Biochemist: The target is a bacterial P-II family nitrogen regulator: MKLFVFICNKPEKMEEILEGFLEVGITGATIIDSLGMGRILATEVPIFAGLRKSFFGAATASNKTIISVIREPEKIQAAYHIIEEACGSLDDPGVGIAFTLPVESVKGLMPETE
The starting antibody Fv is: VH: EVQLVESGGGLVQPGGSLRLSCAASGFELNGLRMHWVRQAPGKGLEWLGEIRVKLGKIDYADSVKGRFTISADTSKNTAYLQMNSLRAEDTAVYYCARNTGYYPSSRLAYWGQGTLVTVSS VL: DIQMTQSPSSLSASVGDRVTITCRASQDIDYKLAWYQQKPGKAPKLLIYSADKLESGVPSRFSGSGSGTDFTLTISSLQPEDFATYYCQQYDSSPSTFGQGTKVEIK

In silico complex, binder last:
């Protein structure tokens, strides 16, 4: 089982992503308000203010992070596809980053209800 | 094997009603998006609507909104298209279709063979 | 609603020809464009999704390109089984919409 993490630079897409997650049976997701380094540098370090678009992409001003513990590998694949359909390719600037981490142990994980 | 089979087509008078069924086999409807598409004789494809089955969210084309109702019954693994206030221009082959198998999307990877609806006096 | 306009409406071609069909969206749909092939009396068949991705089992002579508003389906070397009608579909916004179709006929 894995912790799925998506740092999303298109927070307006969050409802679409979460609805897609629900459709594939990913029901335990937590949303965290977050700030990327590019936003911090551009707003709080004046030397970087003029570089915002060229260095960090146009959509880096705000983001949200999704985390979810996912048991099934096919649901992890579905999560990547849902994100890319909503936001565009993760290889494109301004979309965000997604990755997984192994979960050594878990307590409080709800049974799947589907 | 993934299969979709439409049924319930036939001849109906203008103003009448008809219910189409889309029986699914080889997969479960829950977690999928089911679409209805029609094709008038000699004409192109017209998307009519979709149901996002697990969410219960339904969208319709403007041409049928208010007259057609999409539903699904997961216990019967069947989607439905209820057509009311039928008009001559509703004469078409009606297809059901679904997305690919491992995540929902609105591209139509699997199609039934269609059922003909004829609306005439 | 997003209108999809295909060009040409029909074309005549010979086996071995390179065939190009275009599809224009009335607004930016990013890459959310699919191509379908339909033969008479048959249901449509998905060829291309996400503008340029080939569906499993579709021959490599089919390719798609484009993003935003302008999209192209190319058949690099037309085969006898490719005589059919081709449709584009946008699936970016509800309602989803199809182009009017392009009929590819034997010259």
């Amino acid at each position: 089982m894995k912790l799925f993490v998506f740092i999303c630079n298109k927070p307006e897409k969050m409802e679409e992503i979460l609805e897609g997650f629900l459709e594939v049976g990913i029901t335990g997701a937590t949303i965290i308000d977050s700030l990327g380094m590019g936003r911090i540098l551009a707003t709080e370090v004046p030397i970087f203010a003029g570089l915002r678009k060229s260095f960090f992409g146009a959509a880096t001003a705000s983001n949200k992070t999704i985390i979810s513990v996912i048991r099934e590998p096919e649901k992890i694949q579905a999560a990547y596809h849902i994100i890319e359909e909503a936001c565009g390719s993760l290889d494109d600037p301004g979309v965000g980053i997604a990755f997984t981490l192994p979960v050594e142990s878990v307590k409080g994980l709800m049974p799947e209800t589907e | 094997e993934v299969q979709l089979v439409e049924s319930g087509g036939g001849l109906v008078q203008p103003g009448g009603s008809l219910r189409l069924s889309c029986a699914a086999s080889g997969f479960e409807l829950n977690g999928l998006r089911m679409h209805w598409v029609r094709q008038a004789p000699g004409k192109g494809l017209e998307w009519l609507g979709e149901i996002r089955v697990k969410l219960g969210k339904i969208d319709y084309a403007d041409s049928v909104k208010g007259r057609f109702t999409i539903s699904a019954d997961t216990s019967k693994n069947t989607a439905y298209l209820q057509m009311n206030s039928l008009r001559a221009e509703d004469t078409a082959v009606y297809y059901c279709a679904r997305n690919t198998g491992y995540y929902p999307s609105s591209r139509l990877a699997y199609w039934g063979q269609g059922t003909l609806v004829t609306v005439s006096s | 609603d997003i209108q999809m306009t295909q060009s040409p409406s029909s074309l005549s071609a010979s086996v071995g020809d390179r065939v190009t069909i275009t599809c224009r969206a009335s607004q930016d749909i990013d890459y959310k464009l699919a191509w379908y092939q339909q033969k008479p009396g048959k249901a449509p068949k998905l060829l291309i999704y996400s503008a340029d991705k080939l569906e499993s089992g579709v021959p490599s002579r089919f390719s798609g390109s484009g993003s935003g508003t302008d999209f192209t389906l190319t058949i690099s070397s037309l085969q006898p089984e490719d005589f059919a009608t081709y449709y584009c579909q946008q699936y970016d916004s509800s309602p989803s919409t199809f182009g009017q179709g392009t009929k590819v006929e034997i010259k």

Structural biologist: All structures and effects here come from computational prediction, and none has been confirmed by experiment.

Biochemist: Numbering each chain sequentially, with H: for heavy, L: for light and no prefix for the target, what does H:R52->L/H:Y103->W do?

Structural biologist: H:R52 forms salt bridges with E19 and E23, while H:Y103 rests against A78 and H81. The modelled interaction gets far weaker, and no reliable pose emerges. Removing a positive charge from between two glutamates is a plausible cause, though the bulkier tryptophan could contribute.

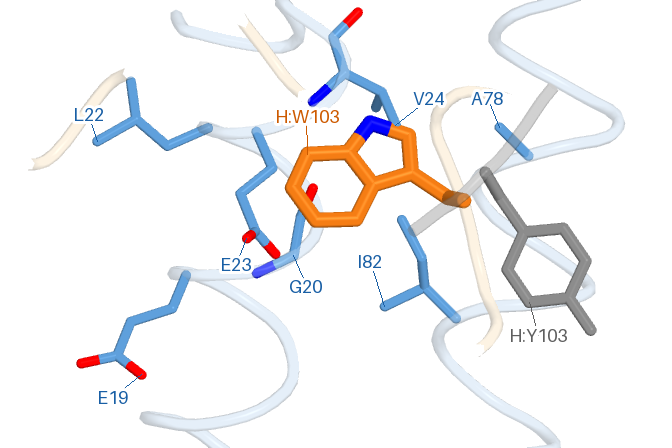
H:Y103->W overlaid on the earlier pose near E23, V24, A78 and I82, with the old side chain gray, the new orange and target residues blue. Each close-up shows one of several predicted models, with close polar atoms joined by dashes; some don't hold up in repeat predictions, and the text doesn't count them.

Biochemist: What about H:G101->P, in CDR-H3?

Structural biologist: The glycine has no consistent target contact. This variant scores above the start and becomes the template, our running best. Proline makes no steady contact either, but H:Y102 replaces H:Y103 against A78, H:P104 leaves E23, and H:K54 loses its hydrogen bond to the L22 backbone. Proline restricts backbone motion, so it may favor a useful loop shape.

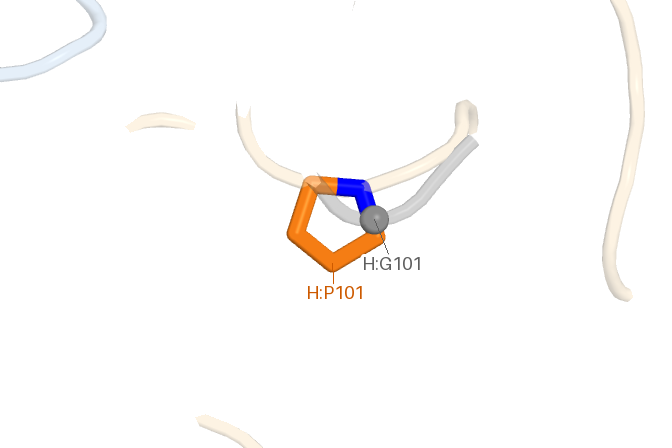
H:G101->P, with no target residue close enough to show.

Biochemist: And H:S105->N, further along that loop?

Structural biologist: The serine only grazes E85. Predicted binding is essentially unchanged, so the template stays. Asparagine also just brushes E85, apparently offering nothing extra.

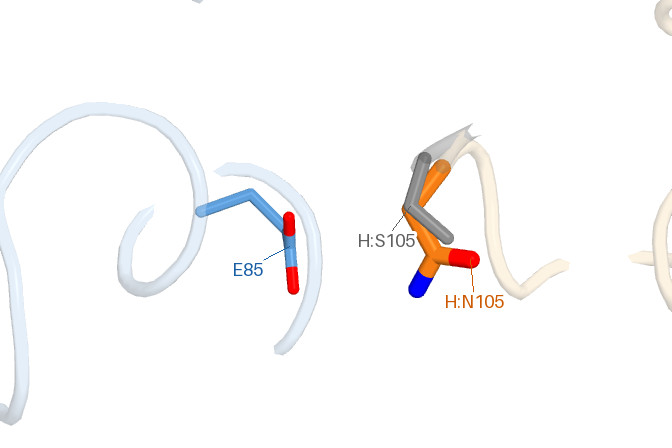
H:S105->N beside E85.

Biochemist: How does H:P104->F fare?

Structural biologist: That proline sits against I82, and replacing it is predicted to destabilize the complex. Phenylalanine reaches E23 and V24 as well as I82, while H:Y102 loses contact with K75. The extra packing may not repay the loss of proline's backbone constraint.

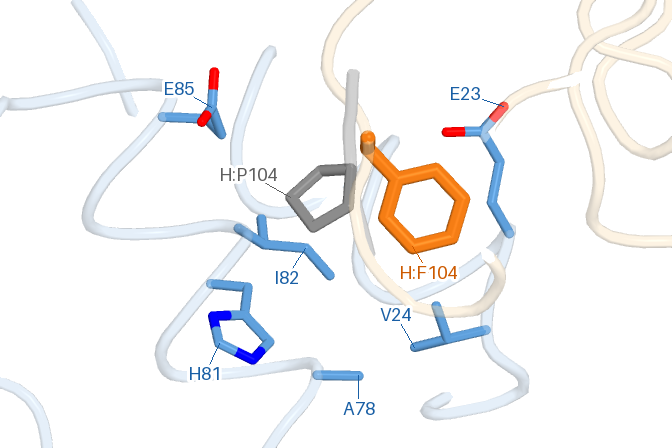
H:P104->F among E23, V24, I82 and E85.

Biochemist: On the light chain, what happens with L:Y31->N?

Structural biologist: This CDR-L1 tyrosine makes only glancing contact with E84. The variant scores level with the template and is set aside. Asparagine has no steady contact, and H:Y102 leaves K75, which suggests neither original contact contributes much here.

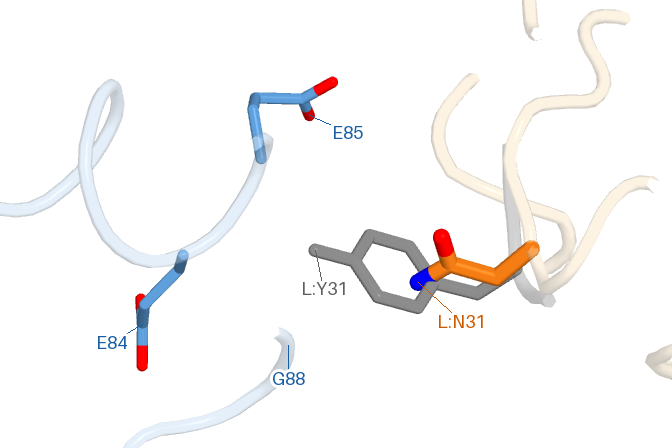
L:Y31->N near E84, E85 and G88.

Biochemist: What does the next round, H:P104->M, show?

Structural biologist: Again the proline against I82 is replaced, and the result is expected to be a weaker binder. Methionine touches E16, G20, I82 and E85, and its backbone hydrogen-bonds to E85. H:K54 and H:S105 gain hydrogen bonds too, though H:Y102 loses K75. Both replacements add contacts yet fare worse, which suggests proline's shape matters more than reach.

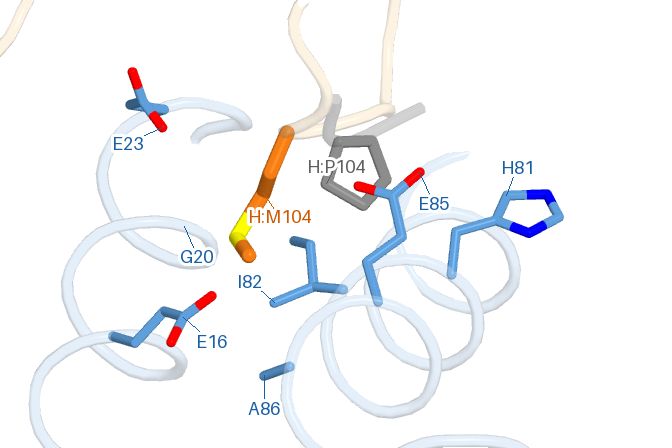
H:P104->M near E16, G20, I82 and E85.

Biochemist: Take H:R52->L/H:L55->F, both in CDR-H2.

Structural biologist: H:R52 pairs with E19 and E23, and H:L55 lies against E19, L22 and E23. The variant scores far below the template, without a dependable pose. Both rounds containing H:R52->L end this way, implicating the lost salt bridges, although neither tests that edit alone.

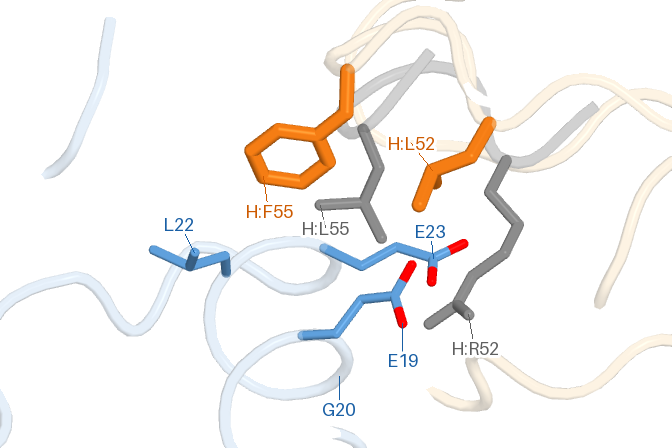
H:R52->L/H:L55->F facing E19, L22 and E23.

Biochemist: What comes of H:T100->D?

Structural biologist: This CDR-H3 threonine has no persistent contact with the target. The modelled interaction gets stronger, and the edit joins H:G101->P in the template. Aspartate makes no steady contact either, so the interface does not explain the gain. An effect on loop conformation is possible.

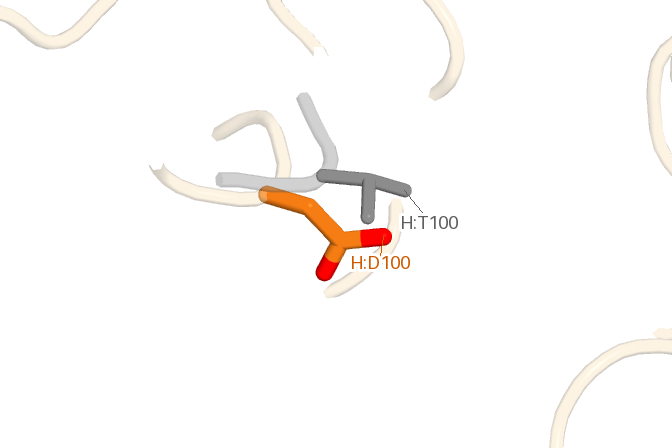
H:T100->D, with no target residue within drawing range.

Biochemist: And the pair H:Y102->V/L:K32->F?

Structural biologist: H:Y102 packs against E74 and A78, and L:K32 donates a hydrogen bond to the E85 backbone. Together the edits are predicted to destabilize the complex. Valine touches E74 and Q77, with a backbone hydrogen bond to H81, while phenylalanine merely leans on E85. H:R52 also loses its salt bridge to E19. The smaller side chain, the lost positive charge or both could be responsible.

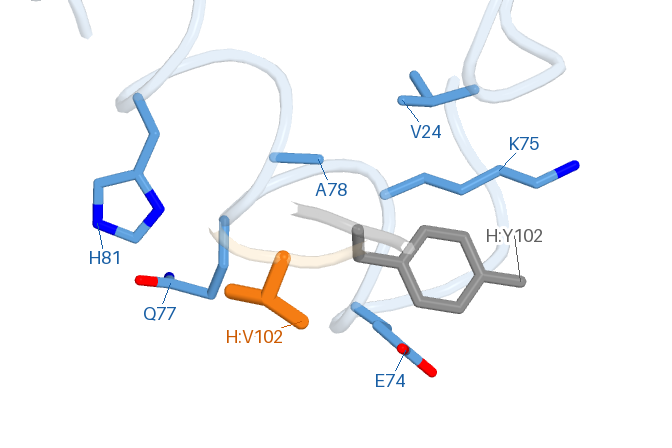
H:Y102->V near E74, Q77, A78 and H81.

Biochemist: Where does H:S105->L lead?

Structural biologist: The serine still has only marginal contact with E85. With leucine, the modelled interaction gets weaker. It does press against E85, but a hydrocarbon side chain may shield that carboxylate from water without offering a hydrogen bond, as serine or asparagine could.

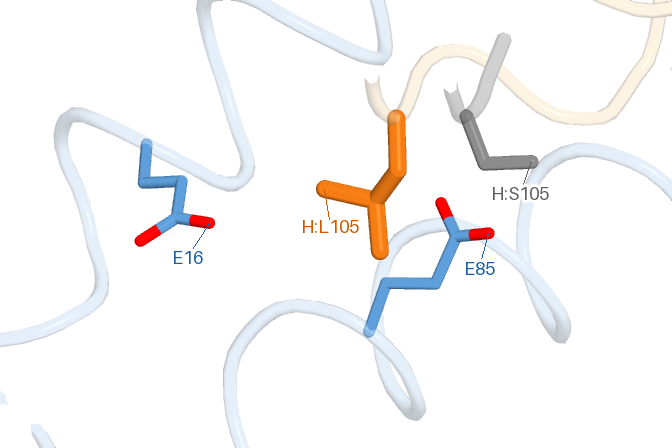
H:S105->L near E16 and E85.

Biochemist: In CDR-H1, what is the effect of H:G31->E?

Structural biologist: The glycine sits at the fringe of E23. The variant scores below the template. Glutamate scarcely touches E23, although H:K54 and H:P104 now pack against it. Repulsion between the two acids is a likely reason, and losing glycine's flexibility may also matter.

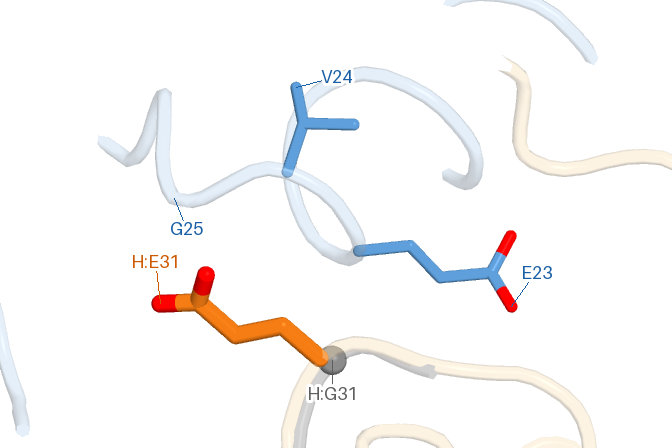
H:G31->E near E23, V24 and G25.

Biochemist: How about L:Y31->F/L:Y91->R?

Structural biologist: L:Y31 skims E84 and E85, while L:Y91, in CDR-L3, has no steady target contact. The pair is predicted to stabilize the complex, and both edits enter the template. Phenylalanine packs against E84 and E85, whereas arginine makes no consistent contact.

CDR-H3 shifts too: H:P101 meets E23 and V24, and H:Y102 hydrogen-bonds to the V24 backbone, while H:Y103 stops packing against H81 and H:P104 against I82. Closer ring packing or added positive charge near an acidic surface could help, but neither edit can be credited separately.

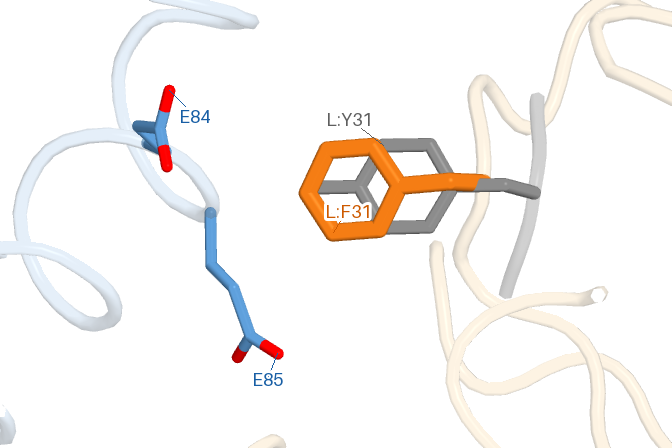
L:Y31->F beside E84 and E85.

Biochemist: What follows from H:L32->Y/L:D52->S?

Structural biologist: Neither original residue contacts the target consistently. This design is expected to be a weaker binder. The replacements make no steady contacts either, but H:Y102 loses its bond to V24 and L:F31 leaves E84, while H:P104 gains E85. The effect is probably indirect, through loop positioning.

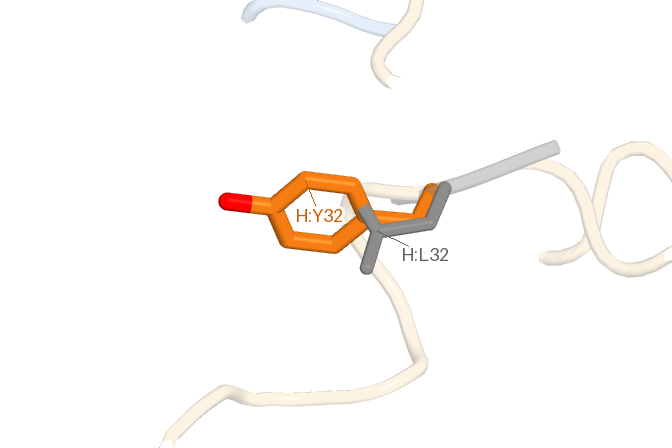
H:L32->Y, with no target residue near enough to appear.

Biochemist: And H:S105->T?

Structural biologist: In the current template, the serine hydrogen-bonds to E85 through both backbone and side chain. Threonine scores below it. Both bonds survive and H:Y103 gains contacts with H81, but H:P101 leaves E23 and V24, and H:Y102 loses its V24 hydrogen bond. The added methyl group may nudge the loop out of place.

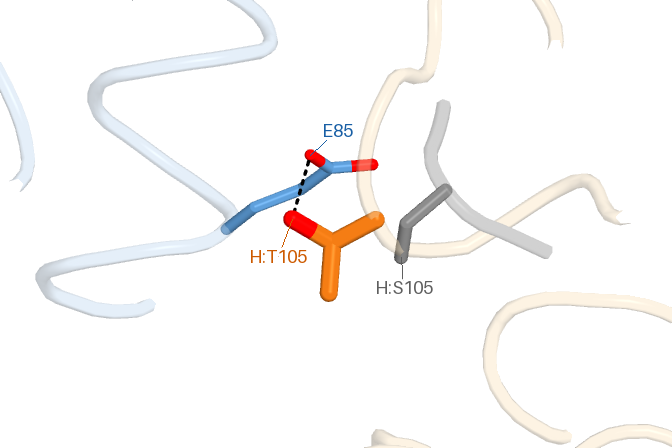
H:S105->T next to E85.

Biochemist: What does H:L55->I do?

Structural biologist: The leucine covers E19, L22 and E23. The modelled interaction holds about steady, so the template is retained. Isoleucine keeps E19 and L22 but not E23, and L:F31 slips off E85. A similarly sized aliphatic side chain seems to serve about equally well.

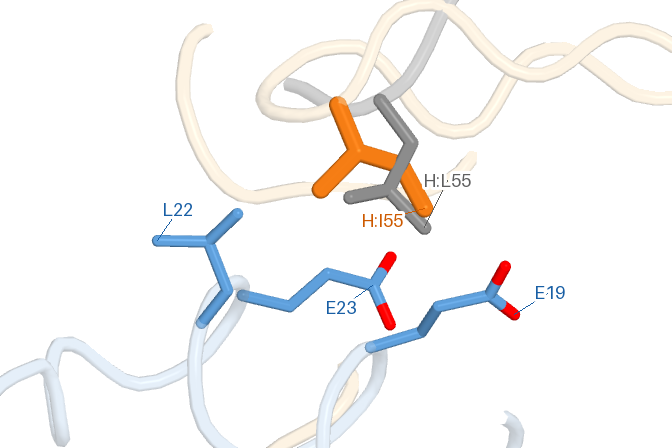
H:L55->I beside E19, L22 and E23.

Biochemist: Which design comes out best overall?

Structural biologist: The one carrying H:T100->D/H:G101->P/L:Y31->F/L:Y91->R. It is expected to be a far stronger binder than the start, with moderate confidence in its predicted interface.
Its sequence is: VH: EVQLVESGGGLVQPGGSLRLSCAASGFELNGLRMHWVRQAPGKGLEWLGEIRVKLGKIDYADSVKGRFTISADTSKNTAYLQMNSLRAEDTAVYYCARNDPYYPSSRLAYWGQGTLVTVSS VL: DIQMTQSPSSLSASVGDRVTITCRASQDIDFKLAWYQQKPGKAPKLLIYSADKLESGVPSRFSGSGSGTDFTLTISSLQPEDFATYYCQQRDSSPSTFGQGTKVEIK

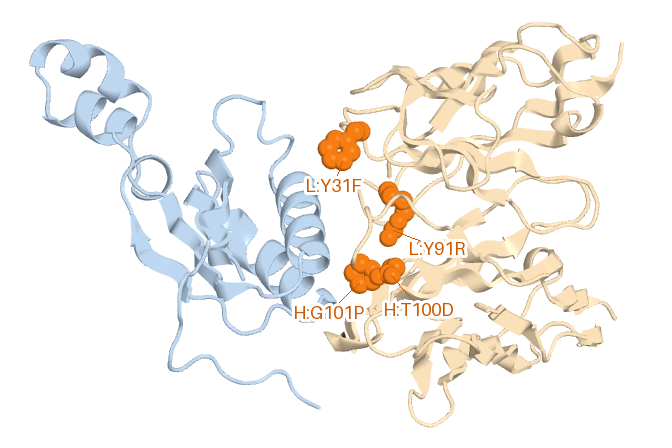
The final complex, with the target pale blue, the binder pale orange and side chains that differ from the start as orange spheres.

Biochemist: So what does this target want from a binder?

Structural biologist: The predictions favor positive charge facing its acidic helical surface. H:R52 bridges E19 and E23, supported by H:R33 at E23 and H:K57 at E19, though those two are never varied. Nearby, H:K54 bonds to the L22 backbone, and position H:55 accepts leucine or isoleucine.

In CDR-H3, they favor aspartate at H:100 and prolines at H:101 and H:104, perhaps for loop shape. H:Y102 spreads across V24, E74, K75 and A78, and the loop backbone bonds to H81. Around E84 and E85, the favored arrangement is a small polar serine at H:105, lysine at L:32 and phenylalanine at L:31, the last accompanied by L:R91.

They argue against stripping the charge from H:52, adding an acid at H:31 near E23, placing large hydrophobic residues at H:104, or using leucine or threonine at H:105. Extra contacts alone do not reliably improve predicted binding here.